The target was the Peptidase M15A C-terminal domain-containing protein from Mesonia.

Target sequence: MNLNHQITENFKLSEFVLSDFYNDEQQQRVINSLTPQIIANIQQLAENLQTIRDEINAPISINIAFRPVWWEHLQGRSGRSQHTLGKAADIVCSLLPSELRKVIFRLIKERKIKNGGVGSYRTFTHYDIRETPARW

Starting minibinder sequence: FEDMRAVLRRFERQIEEDPDVAEVWIAFMDEMDRLLEEAGSEEAARRYDRFVDRMHQAFEDDDDDGRHEALEEFLDFLQ

Backbone model:
Amino acid sequence: MNLNHQITENFKLSEFVLSDFYNDEQQQRVINSLTPQIIANIQQLAENLQTIRDEINAPISINIAFRPVWWEHLQGRSGRSQHTLGKAADIVCSLLPSELRKVIFRLIKERKIKNGGVGSYRTFTHYDIRETPARW
Amino acid sequence: FEDMRAVLRRFERQIEEDPDVAEVWIAFMDEMDRLLEEAGSEEAARRYDRFVDRMHQAFEDDDDDGRHEALEEFLDFLQ
């Protein structure tokens, strides 16, 4: 597996797998939890993020993306989040989270990115490529 | 804690009436942050953090029962 694989112009596979949330042992275990399907989901997610990145014309940072089920269970979570499938990312950029969400909604209306989940948080925006739209 | 209970009950009614919770949720958290700063209770702040985490999980999972349980848990603490 090549974590340095460049998926799109601005996104590498590593950006969806590595996170400061994980200590060294947890990070290795997260890497070992990747499957071909999760990688395929990450590739699709990255294509959507690249479209958002192109629209805002500024860097997007990923706070965290892939969170395996065992990690979610350790955090006391259900394990049903789109993050466990490699379909979700918590993102920040130079825009306020509310401004970024407006861009995302416009791109969805224009059918340029997947109409998935869009979540409101104070310091970041959650975006995912789930099949049935969700908003919070 | 009277003010926090009132805000929480108002939020509960708002999300029952309107399925678009994003604006209501952000406004609720802003108001609760102010009330928690005024109260200065570390335990209330910890219980609120747990409540927020549970609500975010419920939103992501589309879990109405989880949402109601989180609300009742925090309301019980605020009594």

None of these binders was made or assayed; their structures and binding outcomes alike are predictions.

The first design carried Glu60Asp in helix 3, and its predicted binding resembled that of the starting binder, which remained the running best. The glutamate had hydrogen-bonded to target Ser81 and Tyr121 and rested against Trp136. The shorter aspartate kept only Ser81 of these partners but formed a salt bridge with target Arg67, which may have offset the losses.

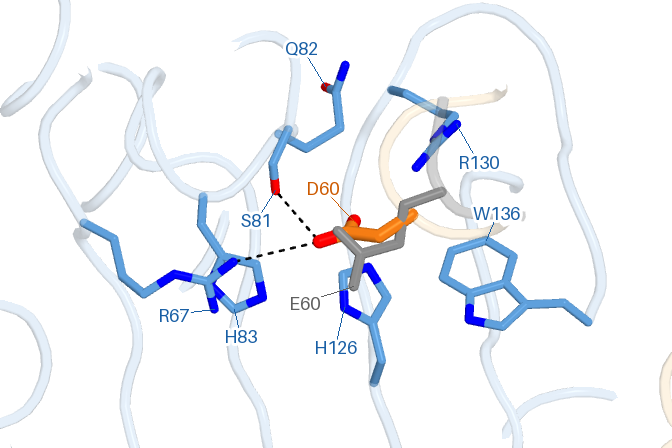
Glu60Asp, with the old side chain in gray, the new one in orange, and target residues including Arg67, Ser81 and Trp136 in blue. Here and below, any dashes link polar atoms that lie close in one sampled model; the discussion ignores those that don't recur across predictions.

With Ile26Ser in helix 2, the binder was expected to attach about as firmly as before. Contact with target Ser120 gave way to a hydrogen bond with target Arg101, while binder Trp25 bonded to the Ser120 backbone. This apparently even trade was not kept.

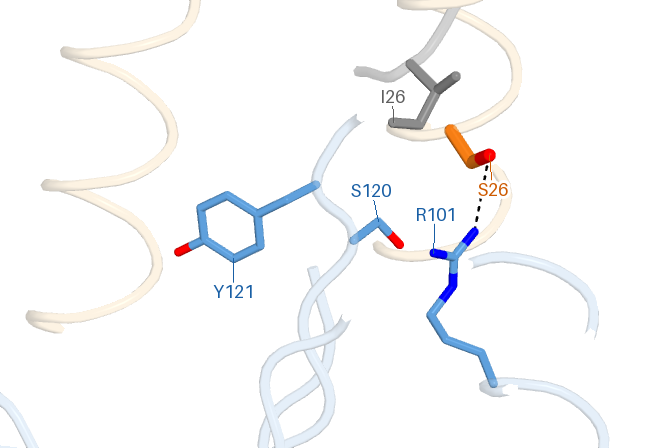
Ile26Ser beside target Arg101, Ser120 and Tyr121.

For Met29Tyr in helix 2, the computed result was a loss of binding relative to the running best. The methionine had made no stable contact with the target, and the variant could not be placed reliably, so the contacts offered no explanation.

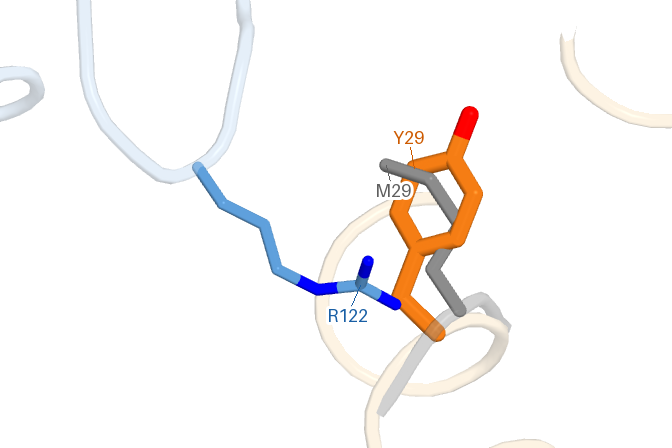
Met29Tyr near target Arg122, with the variant laid onto the earlier pose.

Val21Asp, also in helix 2, gave a lower predicted affinity. The valine had only grazed target Arg135. Although an aspartate might in principle pair with that arginine, no dependable binding arrangement emerged.

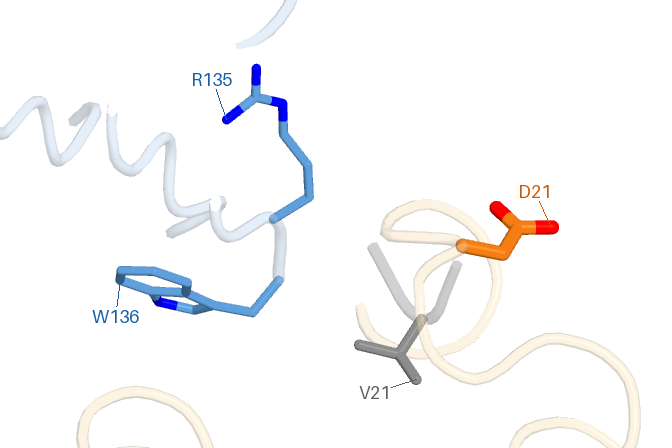
Val21Asp near target Arg135 and Trp136, with the variant laid onto the earlier pose.

Modelled binding by the design combining Tyr48Asp and Glu60Gln in helix 3 trailed that of the running best. The tyrosine had brushed target Arg122, and the glutamate had engaged target Ser81, Tyr121 and Trp136. The new complex was too uncertain to interpret, and neither edit could be blamed alone.

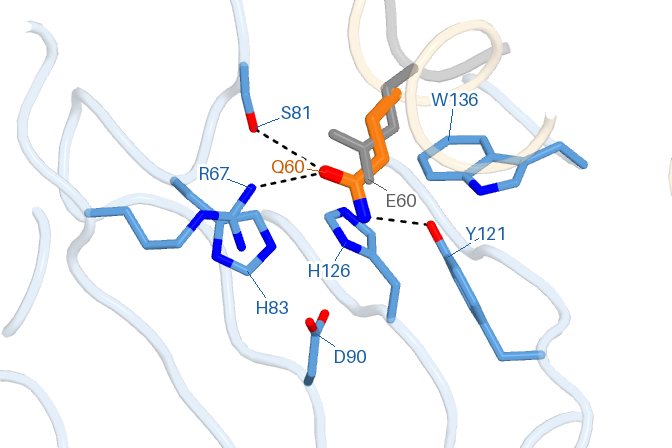
Glu60Gln among target residues including Ser81, Tyr121 and Trp136.

Carrying His56Gly and Asp61Glu in helix 3, the binder was predicted to attach far more firmly. The histidine had leaned on target Tyr121, whereas the glycine hydrogen-bonded through its backbone to both Tyr121 and Trp136, suggesting that removing the side chain let the helix approach more closely. The longer acid at position 61 kept its hydrogen bond to target Ser78 and added contact with Ser81.

Binder Trp25 also gained a hydrogen bond to the backbone of target Ser120, and binder Gln57 one to target Arg67. The improvement came even though binder Glu60 and Glu61 now lay near like charges, target Asp128 and Glu72 respectively. The two edits shared the credit and were carried forward in the new running best.

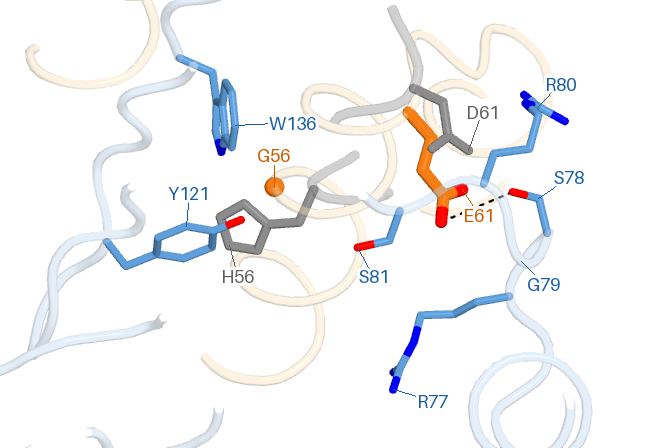
His56Gly and Asp61Glu with target residues including Ser78, Ser81, Tyr121 and Trp136.

When Glu60Asp was made on this background, the computed result was a large loss of binding. The glutamate had hydrogen-bonded to target Ser81 and the Gln82 backbone while lying against His126 and Trp136. The aspartate instead met target Arg80 and Ser81 and paired with Arg130, with the binder in a different pose. An edit tolerated earlier now appeared to unsettle the whole fit.

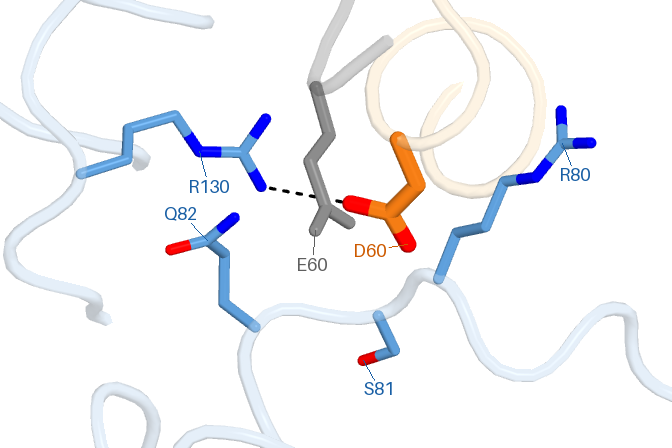
Glu60Asp with target Arg80, Ser81, Gln82 and Arg130, the old binder laid onto the new pose.

Glu60Ala gave a predicted affinity similar to that of the running best and was not retained. Alanine preserved contact with target Trp136 and a backbone hydrogen bond to target Arg130, but gave up the side-chain hydrogen bonds. Relief from repulsion by target Asp128 may have compensated.

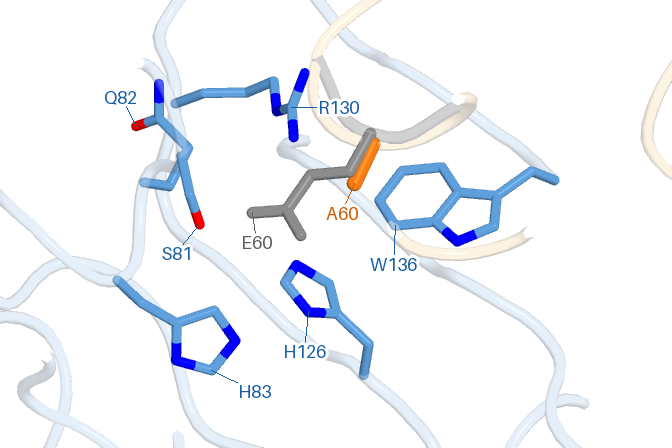
Glu60Ala with target residues including Ser81, Arg130 and Trp136.

Predicted binding by the Ala45Asp design surpassed that of the running best. The alanine, in helix 3, had lacked a lasting partner, but the aspartate formed a salt bridge with target Arg122. Binder Asp49 and Val52 also settled against that arginine, and Val52 against target Tyr121, as though the added charge pair had drawn this stretch of helix inward. The edit joined His56Gly and Asp61Glu in the running best.

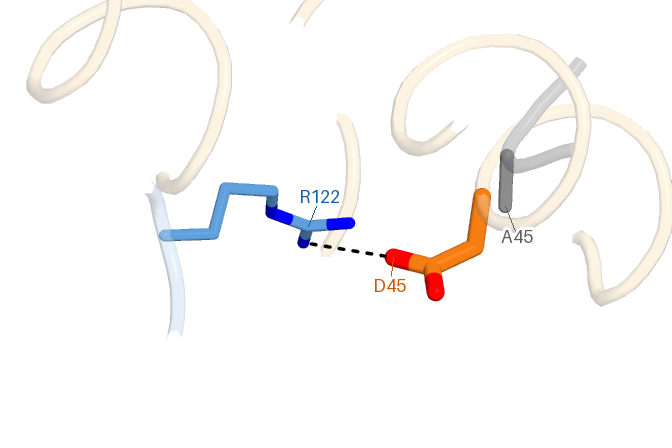
Ala45Asp beside target Arg122.

With Ala22Tyr and Met29Gln in helix 2, the binder was expected to hold with about equal firmness. The tyrosine retained alanine's contacts with target Arg135 and Trp136, reached Phe105 and hydrogen-bonded to Arg101. The glutamine exchanged methionine's packing against target Ser120 and Tyr121 for a hydrogen bond to the Ser120 backbone, and binder Ile26 lost touch with that serine. Gains and losses may have cancelled, and neither edit was kept.

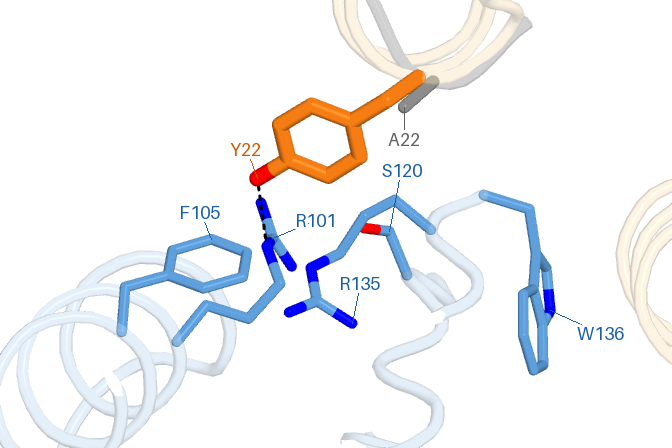
Ala22Tyr with target residues including Arg101, Phe105, Arg135 and Trp136.

For Glu60Asp in the presence of binder Asp45, the modelled result was a large loss of binding. The shorter acid again left target Gln82, His126 and Trp136 for Arg80 and Arg130. The binder shifted, taking its Ala22 away from target Arg135 and Trp136 and bringing its Ile26 and Met29 onto target Phe105. The new salt bridge with Arg130 seemingly could not repay this displacement.

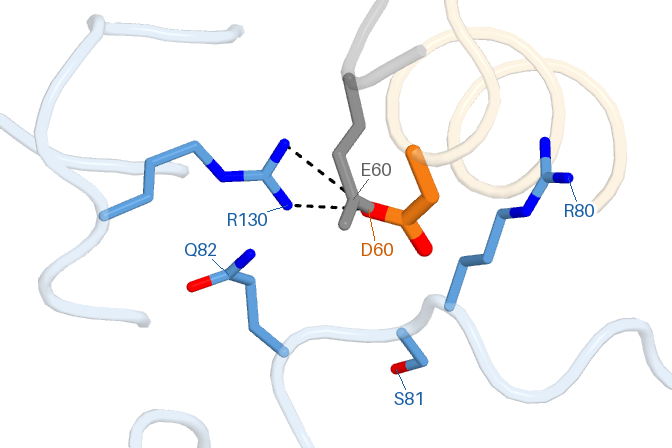
Glu60Asp near target Arg80, Ser81, Gln82 and Arg130, the old binder laid onto the new pose.

Glu60Leu gave a far lower predicted affinity. Leucine still lay against target Ser81, His126 and Trp136 but could not make glutamate's hydrogen bonds. Binder Ile26 also lost target Ser120, and the backbone of binder Glu61 lost its bond to target Arg80. Since alanine had been tolerated, the likelier fault was nonpolar bulk among polar groups, rather than the missing carboxylate alone.

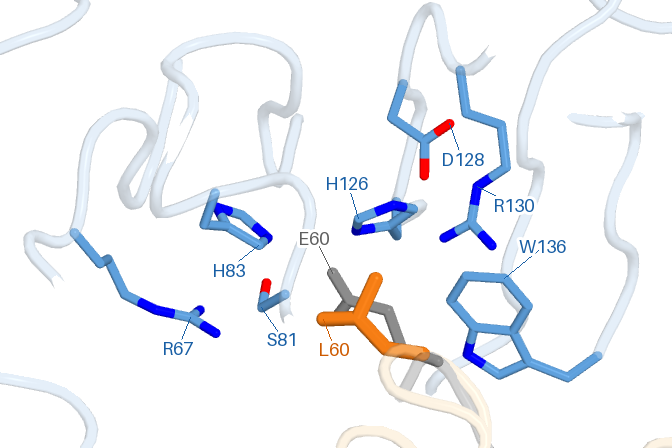
Glu60Leu among target residues including Ser81, His126, Asp128 and Trp136.

Computed binding by the design with Ala22Trp in helix 2 and Phe59Val in helix 3 fell short of that of the running best. The tryptophan added contact with target Phe105, and the valine still touched target Trp136, though a valine offers less surface than an aromatic ring. Despite new contacts with target Arg122 and Arg130, binder Ile26 and Glu60 parted from target Ser120 and His126 respectively. The effects of the two edits could not be separated.

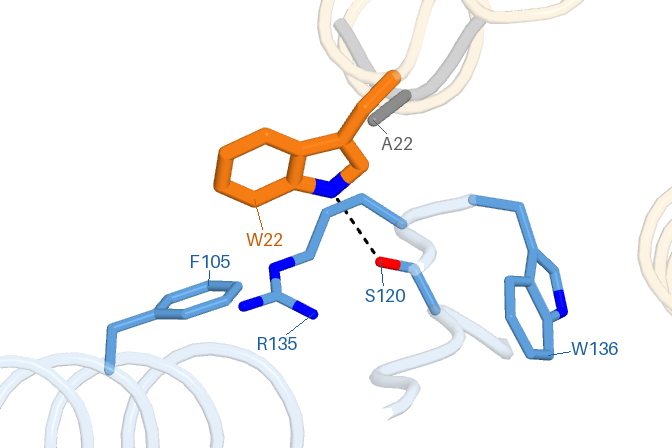
Ala22Trp with target Phe105, Ser120, Arg135 and Trp136.

Carrying Asp20Asn in a loop together with Glu60Asp, the binder was predicted to attach about as firmly as the running best, which stayed unchanged. This time Asp60 kept target Ser81, Gln82 and Trp136 while pairing with Arg130, and binder Asp63 formed a salt bridge with target Arg80. Comparison with Glu60Asp alone suggested that Asp20Asn had offset the penalty. The contacts did not show how, because neither residue at position 20 engaged the target consistently.

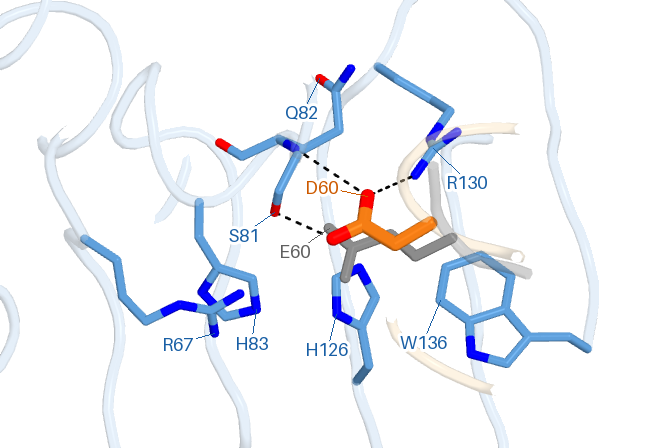
Glu60Asp with target residues including Ser81, Gln82, Arg130 and Trp136.

For Tyr48Leu in helix 3, the computed result was parity in binding, and the edit was not adopted. Leucine rested against target Arg122 as tyrosine had, while binder Met29 gained packing with that arginine and binder Asp49 lost it. Neither the ring nor the hydroxyl seemed essential here.

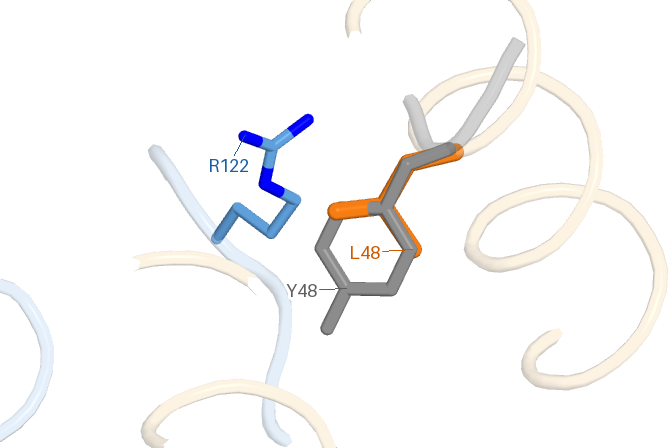
Tyr48Leu beside target Arg122.

Gln57Ala in helix 3 left predicted affinity about the same and was set aside. The glutamine had hydrogen-bonded to target Arg67, lain against Arg77 and bonded through its backbone to Tyr121, whereas alanine only skimmed the latter two. These interactions apparently brought little net benefit, as can happen when water serves a polar group equally well.

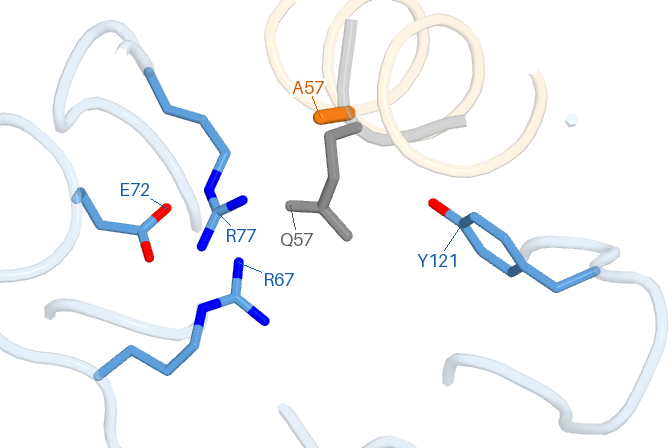
Gln57Ala with target Arg67, Glu72, Arg77 and Tyr121.

Modelled binding by the design with Leu36Glu in helix 2 and Glu61Asp in helix 3 lagged far behind that of the running best. Glu36 made fuller contact with target Arg122 than leucine had, but formed no salt bridge. Asp61 held on to target Ser78 while losing Arg80 and Ser81. The pose shifted, detaching binder Ala22 from target Arg135 and Trp136 and breaking the bond from binder Trp25 to target Ser120. This was consistent with a need for the longer acid at position 61, although Leu36Glu could also have been responsible.

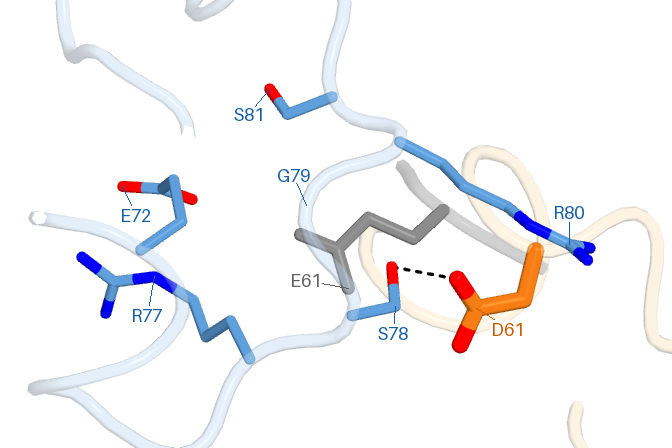
Glu61Asp with target residues including Glu72, Ser78, Arg80 and Ser81.

With Asp49Asn in helix 3, the binder was expected to attach far less firmly. The neutral amide lost the salt bridge to target Arg122, though it hydrogen-bonded to that residue's backbone and to target Thr123. The binder moved, and its Ala22 and Trp25 lost the same contacts as in the preceding design. Because aspartate and asparagine are nearly equal in size, the charge was probably what had held the pose.

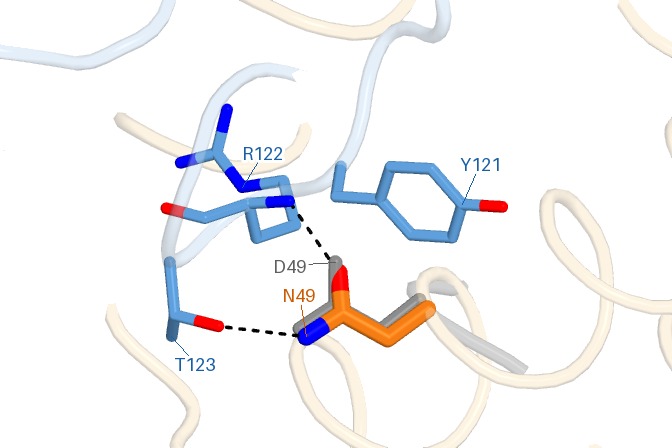
Asp49Asn with target Tyr121, Arg122 and Thr123, the old binder laid onto the new pose.

For Glu60Tyr, the predicted result was a loss of binding relative to the running best. The ring left target Ser81, Gln82 and His126 to lie along Ala134, Arg135 and Trp136, with a hydrogen bond to the Arg135 backbone. It was plausibly too large for the glutamate's site, and its alternative contacts may explain why it cost less than leucine.

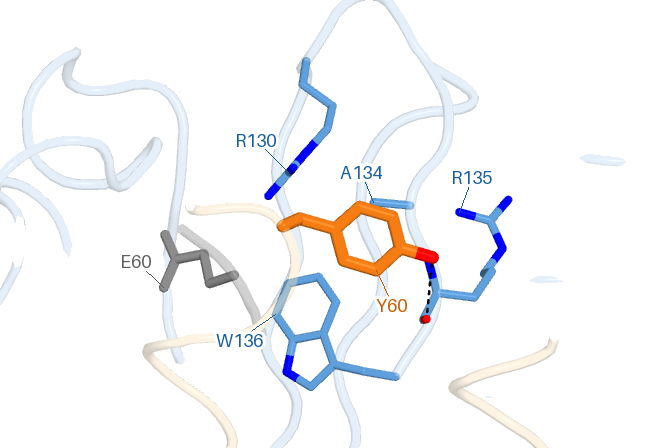
Glu60Tyr with target Arg130, Ala134, Arg135 and Trp136, the old binder laid onto the new pose.

The best design overall carried Ala45Asp, His56Gly and Asp61Glu. It was predicted to bind far better than the starting binder, and its interface was modelled with confidence.

Final sequence: FEDMRAVLRRFERQIEEDPDVAEVWIAFMDEMDRLLEEAGSEEADRRYDRFVDRMGQAFEEDDDDGRHEALEEFLDFLQ

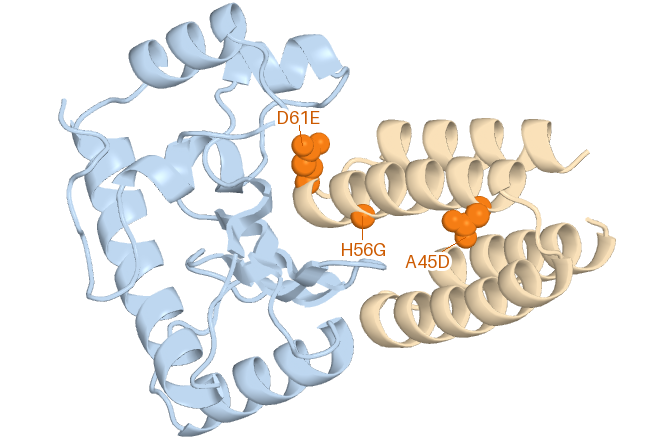
The whole final complex, with the target in pale blue, the binder in pale orange and the side chains that differ from the start as orange spheres.

The predictions favored a binder that surrounded target Arg122 with acids. Binder Asp33, Asp45 and Asp49 all formed salt bridges to it; adding the charge at 45 helped, and removing it at 49 was very costly. Binder Tyr48 and Val52 supplied packing around the same arginine, with leucine serving about equally at 48. Further along helix 3, the predictions favored glycine at 56 together with glutamate at 61, the first presenting bare backbone to target Tyr121 and Trp136, the second reaching the target loop from Ser78 to Ser81. Binder Ala22, Trp25, Ile26, Met29 and Phe59 provided a largely nonpolar surface against target Ser120, Tyr121, Arg135 and Trp136.

Binder position 60 accepted glutamate or alanine, while aspartate depended on the rest of the sequence, and position 57 did not need its glutamine. The changes to avoid, by these predictions, were bulky leucine or tyrosine at 60, a neutral amide at 49 and, at least in the starting binder, aspartate at 21 or tyrosine at 29. Extra local contacts were no guarantee of improvement, and the favored designs kept both helices seated, with acids around target Arg122 and the binder's backbone close to target Tyr121 and Trp136.